# Substitutions in an antibody Fv against a DUF3718 protein

The target was a DUF3718 domain-containing protein from Gammaproteobacteria.

Target sequence: MKKTLLLASLIAASVTFAPVTKADNISLRICEYVAANDKNRLRSFMKQNKLKIRTLFGSIECNGQNLLVFAASNSALETGEFIIGKVPSKEVAKHIAEIGKYSKHLEEEAKERVK

Starting heavy (HC) and light (LC) chains, each numbered sequentially: VH: EVQLVESGGGLVQPGGSLRLSCAASGFTFPKRYMNWVRQAPGKGLEWVGEIKDKPDSYTTHYAESVKGRFTISRDDSKNSLYLQMNSLKTEDTAVYYCARLDRRIVYDLSGQVERPPWGQGTTVTVSS VL: DIVMTQTPLSLSVTPGQPASISCKSSQSLLKAGIFTYLNWVLQKPGQSPQRLIYEASNRDSGVPDRFSGSGSGTDFTLKISRVEAEDVGVYYCMQTLDLPTFGQGTKLEIK

In silico complex, binder last:
Amino acid sequence: MKKTLLLASLIAASVTFAPVTKADNISLRICEYVAANDKNRLRSFMKQNKLKIRTLFGSIECNGQNLLVFAASNSALETGEFIIGKVPSKEVAKHIAEIGKYSKHLEEEAKERVK
Amino acid sequence: EVQLVESGGGLVQPGGSLRLSCAASGFTFPKRYMNWVRQAPGKGLEWVGEIKDKPDSYTTHYAESVKGRFTISRDDSKNSLYLQMNSLKTEDTAVYYCARLDRRIVYDLSGQVERPPWGQGTTVTVSS
Amino acid sequence: DIVMTQTPLSLSVTPGQPASISCKSSQSLLKAGIFTYLNWVLQKPGQSPQRLIYEASNRDSGVPDRFSGSGSGTDFTLKISRVEAEDVGVYYCMQTLDLPTFGQGTKLEIK
């Protein structure tokens, strides 16, 4: 019988401080995965929450930077390439110069995206 | 400290022109859309217009009530926002605020959300 | 343009009592399935407006916890659990999903 262990786990999991809105929690997690260059967790997290990079791009900034520049400034080549591939090419084009200030690799990927 | 400081308000006759300025400090002004918001005496807040950043080609948008008469501009090298008001009407009498009205959630280095600033306002009076 | 409708337009509240302000938008303020572009702004007497709440329910830094925002889609509420003298002013809902627009404002007074 697993009844007592399940109740103990649920009680422990329910001990939280002030609630954070779903949007803030998700946004901070996205920033973390991008900076960590963790493409697999980013992709899985997006799928689990039914989110698309292209709509998130217009909604959040990490450390005051959009997700493309943020990836470049963290040398996050895998998550950066993933984001470049999902953001509309016209939008990517706007940020090529700033991406290039931090990452020549991501600058070249962005240029290929907008060809 | 994050600040916005408006200037250039005054008394002007109908049909006249006036230029407002807004000096920004304490945040990365070139990366932010900027807005003008006005408040007529005893009335509520009315959005006047916005100007986007350089990646969005400094595109401007205006409330219908001011379209064709007002022009928003910015000088990122001076961290300054401007409102050129032409063909002024008595209905334009208001306190004019510059403001960041953030369309994105902006997280800082510590993971906290930035609180967008409003200026103290500058008064424009249009009367004969 | 997205129309924002506030009720009531005026409140007179005994200190220590709760207050509630409603805001309705002409269309959903939800984007990307998780972002709600509804803000609450307070203008105290003689002062500039200042944001209190973003994303419908998140208090900005320094805002007392007696303020709470709720709602989703098109219907939103700002509550003050116990009104204090410093809470007097005009409260506006504002959307930033598209070109910004404000509700008419709700004037809160102490009676």
């Amino acid at each position: 019988m697993k009844k007592t262990l399940l109740l103990a786990s649920l009680i422990a999991a329910s001990v939280t401080f002030a609630p954070v809105t779903k949007a803030d929690n998700i946004s901070l997690r996205i920033c973390e995965y991008v900076a960590a260059n963790d493409k697999n967790r980013l992709r899985s997290f997006m799928k689990q929450n039914k989110l698309k990079i292209r709509t998130l791009f217009g909604s959040i900034e990490c450390n005051g930077q959009n997700l493309l520049v943020f990836a470049a400034s963290n040398s996050a080549l895998e998550t950066g390439e993933f984001i470049i591939g999902k953001v509309p090419s016209k939008e990517v084009a706007k940020h090529i110069a700033e991406i290039g200030k931090y990452s020549k690799h991501l600058e070249e990927e962005a240029k290929e995206r907008v060809k | 400290e994050v600040q916005l400081v408006e200037s250039g308000g005054g008394l002007v006759q109908p049909g006249g022109s006036l230029r407002l300025s807004c000096a920004a400090s304490g945040f990365t002004f070139p990366k932010r859309y900027m807005n003008w918001v006005r408040q007529a005496p005893g009335k509520g807040l009315e959005w006047v217009g916005e100007i986007k950043d350089k990646p969005d080609s400094y595109t401007t948008h205006y409330a219908e009530s001011v379209k064709g008469r007002f022009t928003i501009s910015r000088d990122d090298s001076k961290n300054s926002l401007y409102l050129q008001m032409n063909s002024l009407k008595t209905e334009d009498t208001a306190v004019y605020y510059c403001a960041r009205l953030d369309r994105r959630i902006v997280y800082d280095l510590s993971g906290q959300v930035e609180r967008p600033p409003w200026g103290q306002g500058t008064t424009v009076t249009v009367s004969s | 343009d997205i129309v924002m409708t506030q009720t009531p337009l005026s409140l007179s509240v005994t200190p220590g009592q709760p207050a509630s302000i409603s805001c309705k938008s002409s269309q959903s303020l939800l984007k990307a399935g998780i972002f709600t572009y509804l803000n609450w702004v307070l203008q105290k007497p003689g002062q500039s407006p200042q944001r209190l709440i973003y994303e419908a329910s998140n208090r900005d830094s320094g805002v007392p916890d007696r303020f709470s925002g709720s709602g989703s889609g098109t219907d939103f509420t700002l509550k003050i659990s116990r009104v204090e003298a410093e809470d007097v002013g005009v409260y506006y809902c504002m959307q930033t999903l598209d070109l910004p627009t404000f509700g008419q404002g709700t004037k809160l007074e102490i009676k």

None of these binders was made or assayed, so all structures and binding outcomes are computed predictions.

## Step 1: HC P55S, R104F, I105V and Y107I

Together, HC P55S, R104F, I105V and Y107I within the binding region were predicted to disfavor binding strongly. In the parent sequence, HC P55 rested against target K94 and H95, and HC R104 formed a salt bridge with target E61. HC I105 and Y107 made backbone hydrogen bonds along the target stretch from S59 to G64.

The variant could not be placed reliably on the target. Phenylalanine cannot form the salt bridge, but no single substitution could be blamed, and none was kept.

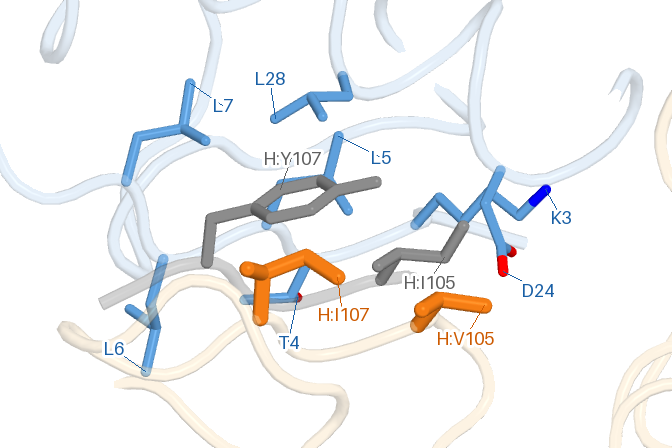
HC Y107I and I105V near target L5, D24 and L28, with old side chains gray, new ones orange and target residues blue. Each close-up shows one of several predicted models, with close polar atoms joined by dashes; the description keeps to bonds found in a majority of the models.

## Step 2: HC D53S

Let's talk about HC D53S. It was predicted to help binding. Neither aspartate nor serine at this CDR-H2 position touched the target consistently, so the contacts did not explain the gain. Removing a negative charge may have suited a loop lying near acidic target residues. HC D53S entered the parent sequence.

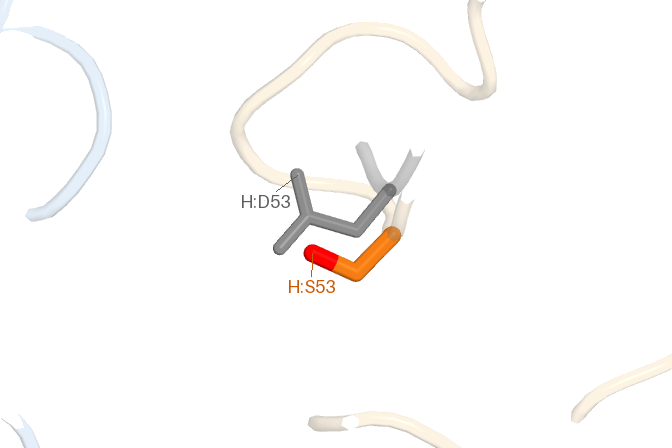
HC D53S, with no target residue close enough to be drawn.

## Step 3: HC P55A, Y107W and G111A with LC Y37N

With HC P55A, Y107W and G111A plus LC Y37N, predicted binding was much poorer. HC Y107 had lain against target D24, S27, L28 and I60, while HC G111 grazed target L28 and LC Y37 hydrogen-bonded to target S59. No convincing complex emerged for the variant. Added bulk near target L28 or a shorter reach toward S59 could have contributed, and the set was dropped.

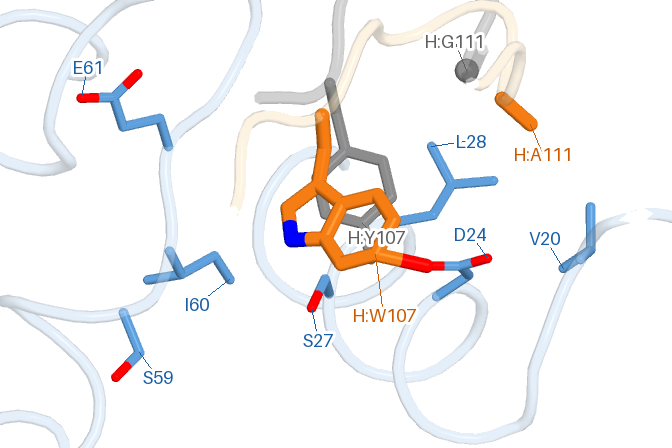
HC Y107W and G111A near target D24, S27, L28 and I60.

## Step 4: LC I34F

With LC I34F, the binder was expected to bind worse. Both side chains at this CDR-L1 position contacted target I26 and L51. Elsewhere, HC P55 lost its contact with target K94, and LC N58 lost its hydrogen bond to target D24. The larger ring may have nudged the binder without finding new partners, and isoleucine stayed.

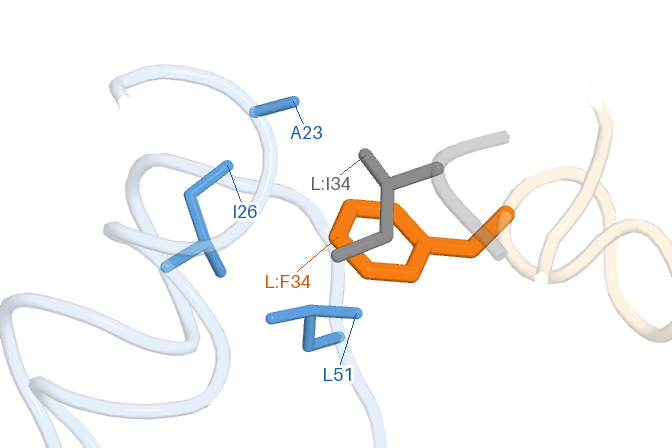
LC I34F beside target A23, I26 and L51.

## Step 5: HC V106R and L109Q with LC I34V and Y54K

HC V106R and L109Q, combined with LC I34V and Y54K, strongly disfavored modelled binding. Previously, HC L109 had leaned on target N63, HC V106 had brushed target E61 and G64, and LC Y54 had hydrogen-bonded to target D24. The variant's placement was too uncertain to show what the new charged and polar groups did. The parent sequence was retained.

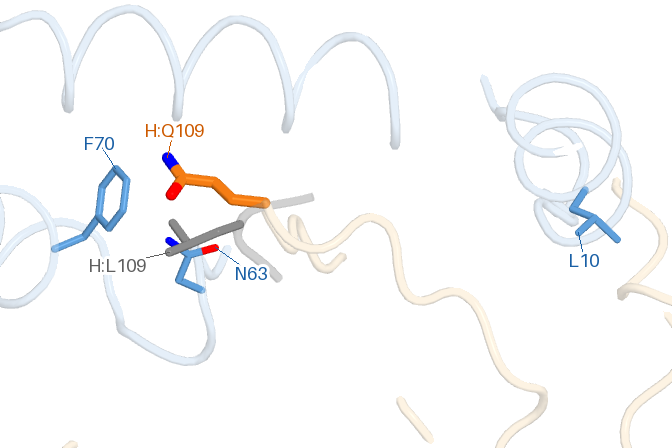
HC L109Q near target L10, N63 and F70.

## Step 6: HC Y107F

Consider HC Y107F. It hurt predicted binding severely and was discarded. Phenylalanine lacks the hydroxyl with which tyrosine hydrogen-bonded to target D24. An aromatic ring here may have needed that polar anchor, although there was no dependable model of the new contacts.

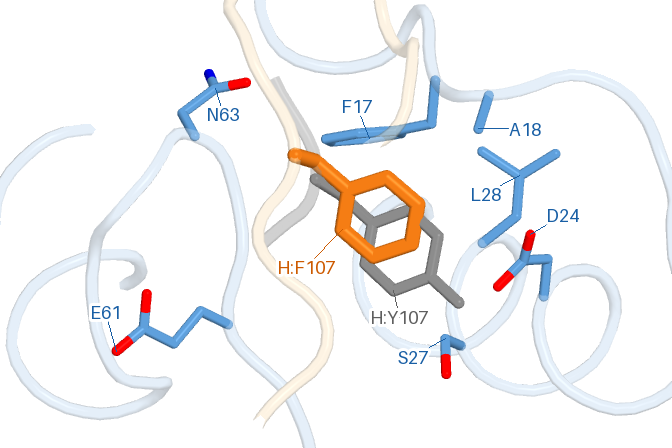
HC Y107F near target D24, S27, L28 and E61.

## Step 7: LC K31R

When LC K31R was made, binding was predicted to be much poorer. The lysine had no persistent target contact, and the arginine variant lacked a well-defined binding mode. Both residues are positive, and the contacts left the loss unexplained. Lysine remained.

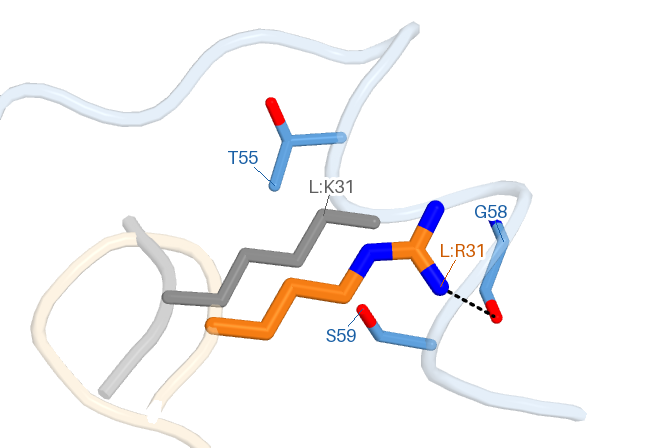
LC K31R near target T55, G58 and S59.

## Step 8: HC Y107I

With HC Y107I alone, the binder was predicted to bind far better. Isoleucine gave up contacts with target D24, I60 and G64, but kept those with S27 and L28 and reached C31. Its backbone still paired with target E61 and N63.

The binder also shifted. HC V106 settled against target E61, and HC L109 gained contact with target C31 and a backbone hydrogen bond to N63. Contacts from HC P55 to target H95, LC F35 to target A23 and LC Y54 to target D24 disappeared.

Since phenylalanine had fared badly, removing the hydroxyl could not alone account for the gain. More plausibly, a compact, branched side chain fitted the target helix better than a ring. HC Y107I joined the parent sequence, showing that the unfavorable set in step 1 had concealed a useful substitution.

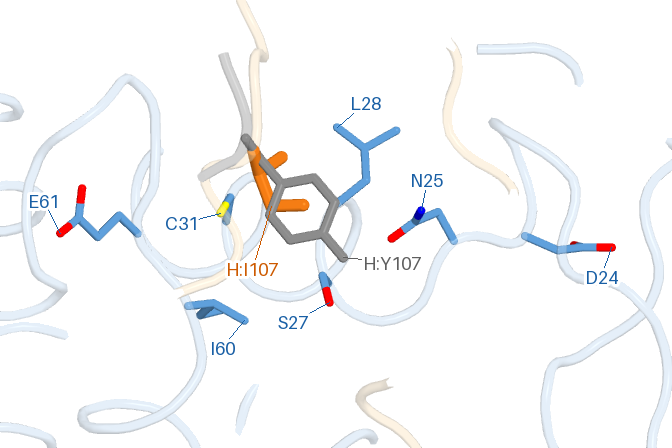
HC Y107I beside target D24, S27, L28, C31 and E61.

## Step 9: HC K54E, P55A and R115M with LC I34V

HC K54E, P55A and R115M, together with LC I34V in the binding loops, favored predicted binding. HC P55 had by now only skimmed target K94, whereas alanine nestled against it and added a backbone hydrogen bond, perhaps because the loop was freer without proline. LC V34 kept target I26 but no longer reached L51, and LC E55 lost a hydrogen bond to target S27.

HC positions 54 and 115 made no lasting target contact before or after, although both substitutions lowered the net charge. All four were carried forward, with their individual contributions unresolved.

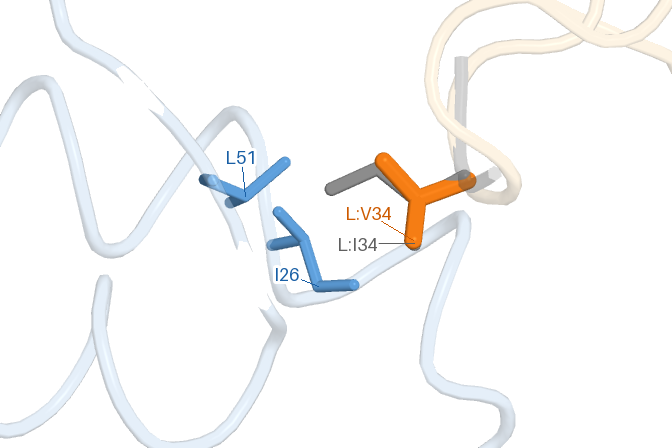
LC I34V near target I26 and L51.

## Step 10: HC V106H

Let's turn to HC V106H. It greatly hurt modelled binding. Histidine preserved valine's contact with target E61 and added a hydrogen bond to it. However, despite some gains elsewhere, hydrogen bonds from HC R32, A55 and S110 to target G64, K94 and N63, respectively, were lost. Accommodating the ring apparently cost more than the new bonds returned, so valine stayed.

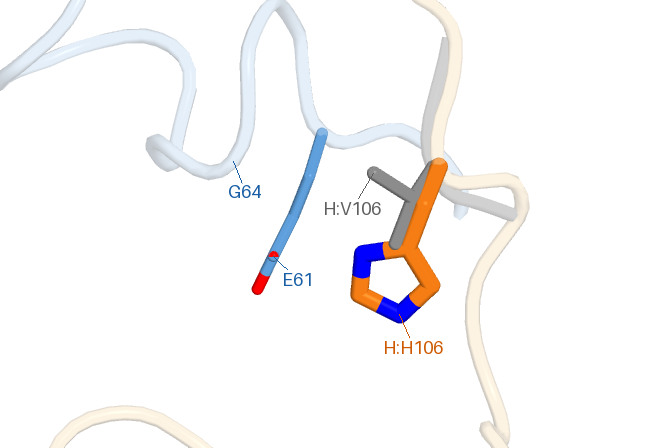
HC V106H beside target E61 and G64.

## Step 11: HC R32Y, D56T and L109N with LC N58R

With HC R32Y, D56T and L109N plus LC N58R, binding was expected to be much poorer. HC R32 and D56 had formed salt bridges with target E61 and K94, respectively, and HC L109 had covered target L28, C31 and F70. LC N58 had no regular partner. Removing two charge pairs and a hydrophobic contact was a plausible cause, but no trustworthy complex was available to confirm it. The set was not adopted.

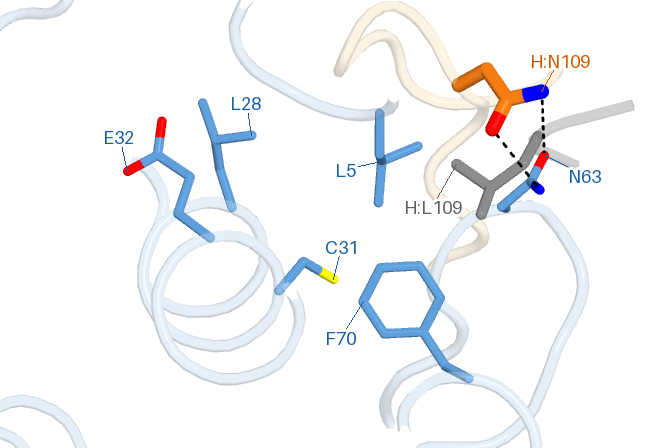
HC L109N near target L28, C31, N63 and F70.

## Step 12: HC I105V

With HC I105V, the binder was predicted to bind worse. Valine retained the backbone hydrogen bonds to target S59 and E61, but HC L109 lost touch with target F70. Shortening the side chain by one carbon may have altered how CDR-H3 sat. Isoleucine was kept.

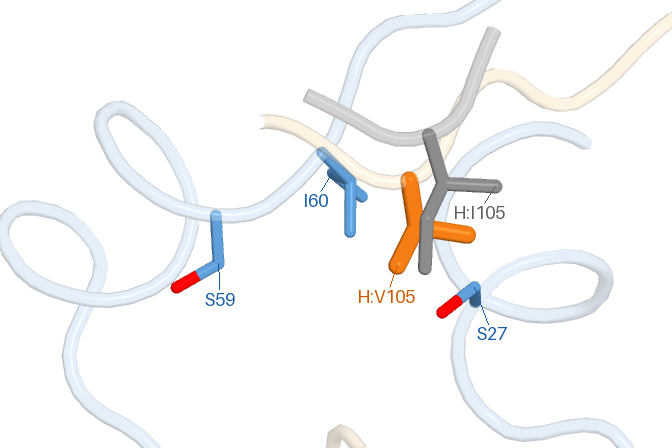
HC I105V near target S27, S59 and I60.

## Step 13: HC I105Y

HC I105Y within CDR-H3 strongly disfavored computed binding. The backbone pairing survived and LC E55 gained contact with target A23, but HC V113 left target N63. HC R32 and LC K31 also lost hydrogen bonds to the target backbone at G64 and G58, respectively. Tyrosine was probably too bulky here, and it was rejected.

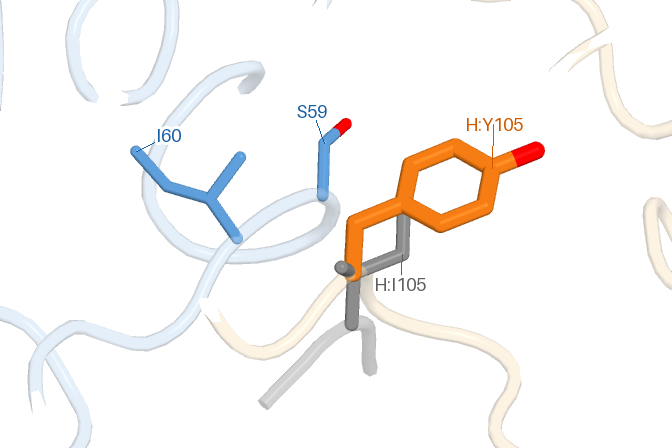
HC I105Y beside target S59 and I60.

## Step 14: LC Y37T

Now take LC Y37T. It was predicted to hurt binding. Tyrosine had pressed against target S59 and hydrogen-bonded to both its side chain and backbone. Threonine also carries a hydroxyl but made no stable contact, presumably because it was too short. The parent sequence kept tyrosine.

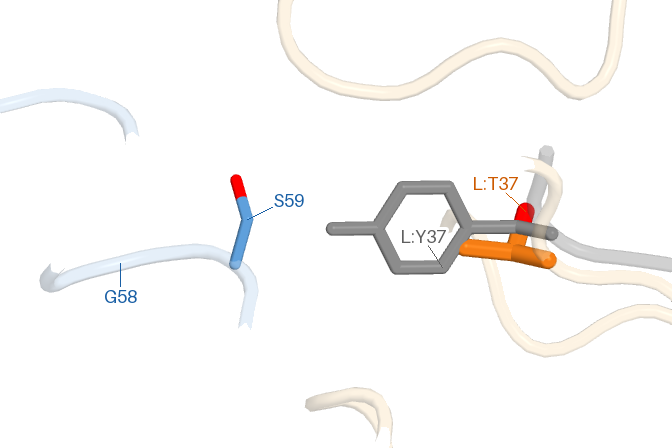
LC Y37T near target G58 and S59.

## Step 15: HC I105L

When HC I105L was made, predicted binding was much poorer. The backbone bonds again persisted, and LC Y54 regained its hydrogen bond to target D24. However, HC I107 parted from target C31, and HC R32 and A55 lost their hydrogen bonds to target G64 and K94.

Leucine matches isoleucine in size, so shape probably mattered. Isoleucine and valine branch at the beta carbon, which suits an extended backbone and may explain why valine cost less than leucine or tyrosine. Isoleucine remained.

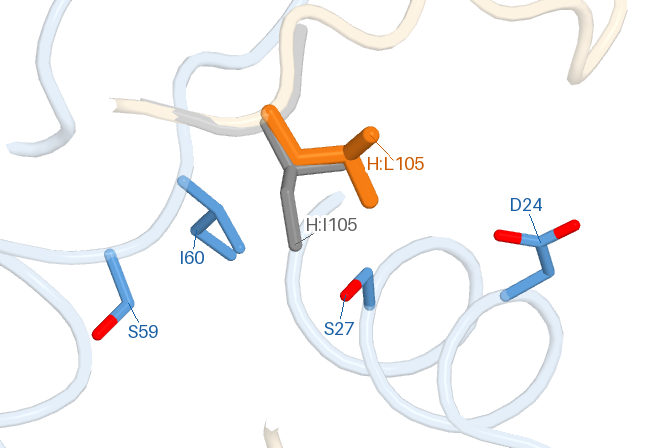
HC I105L near target D24, S27, S59 and I60.

## Step 16: LC F35T

With LC F35T, the binder was expected to bind worse. Phenylalanine had spanned target I26, S27, L56, S59 and I60, whereas threonine reached only S59. A small polar side chain seemed unable to cover this largely hydrophobic patch. Hydrogen bonds to the nearby target backbone at F57 and G58 also vanished, and phenylalanine was retained.

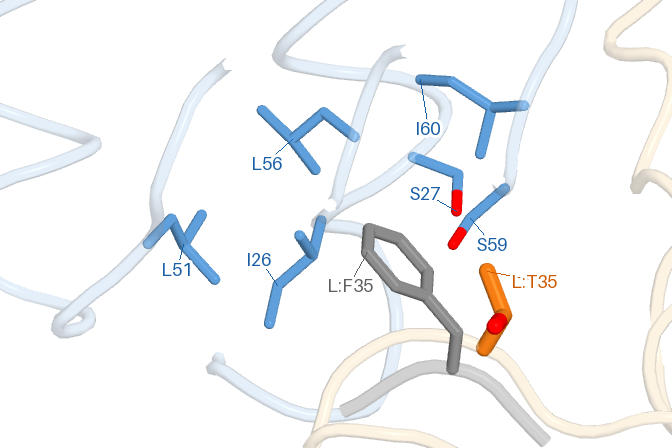
LC F35T near target I26, S27, L56, S59 and I60.

## Step 17: HC R32K

HC R32K within CDR-H1 had a roughly neutral influence on predicted binding. Lysine reproduced both the salt bridge to target E61 and the hydrogen bond to the backbone of target G64, suggesting that either long, positive side chain could serve. The parent sequence kept arginine.

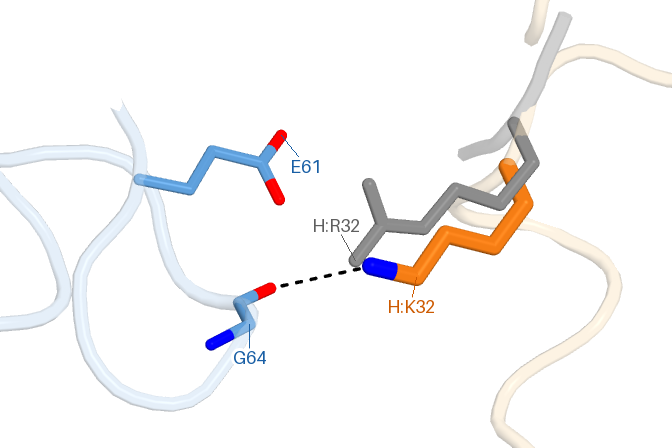
HC R32K beside target E61 and G64.

## The final design and what the predictions favored

The best design carried HC D53S, K54E, P55A, Y107I and R115M with LC I34V, and it was predicted to bind far better than the starting Fv.

Final sequences: VH: EVQLVESGGGLVQPGGSLRLSCAASGFTFPKRYMNWVRQAPGKGLEWVGEIKSEADSYTTHYAESVKGRFTISRDDSKNSLYLQMNSLKTEDTAVYYCARLDRRIVIDLSGQVEMPPWGQGTTVTVSS VL: DIVMTQTPLSLSVTPGQPASISCKSSQSLLKAGVFTYLNWVLQKPGQSPQRLIYEASNRDSGVPDRFSGSGSGTDFTLKISRVEAEDVGVYYCMQTLDLPTFGQGTKLEIK

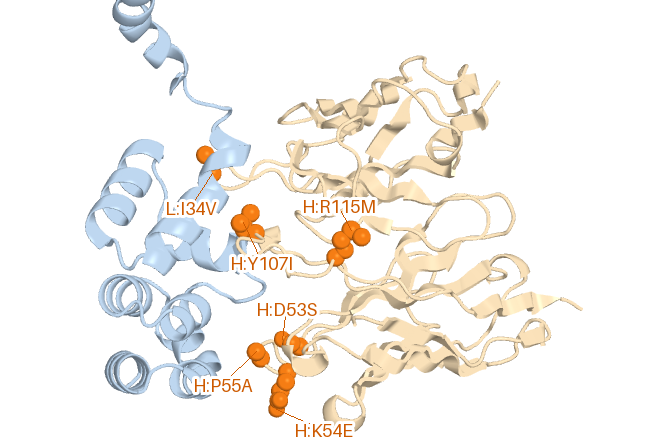
The final complex, with the target pale blue, the binder pale orange and side chains that differ from the start as orange spheres.

The predictions favored a CDR-H3 whose backbone paired with target S59, E61 and N63. Isoleucine was the best residue tried at HC 105 and 107, and valine outperformed histidine between them. HC I107 and L109 supplied aliphatic contacts around target L28 and C31. On the light chain, large side chains were preferred at F35, which covered a hydrophobic patch, and Y37, which reached target S59.

Complementary charges surrounded this core. HC R104 and either arginine or lysine at HC 32 met target E61, HC K31 met target E98, and HC D56 met target K94, although only HC 32 was varied alone.

The predictions argued against rings at HC 105 to 107 or LC 34, against shortening LC F35 or Y37, and against arginine at LC 31. Even conservative substitutions could be costly, and several preserved their own contacts while disturbing others across the interface.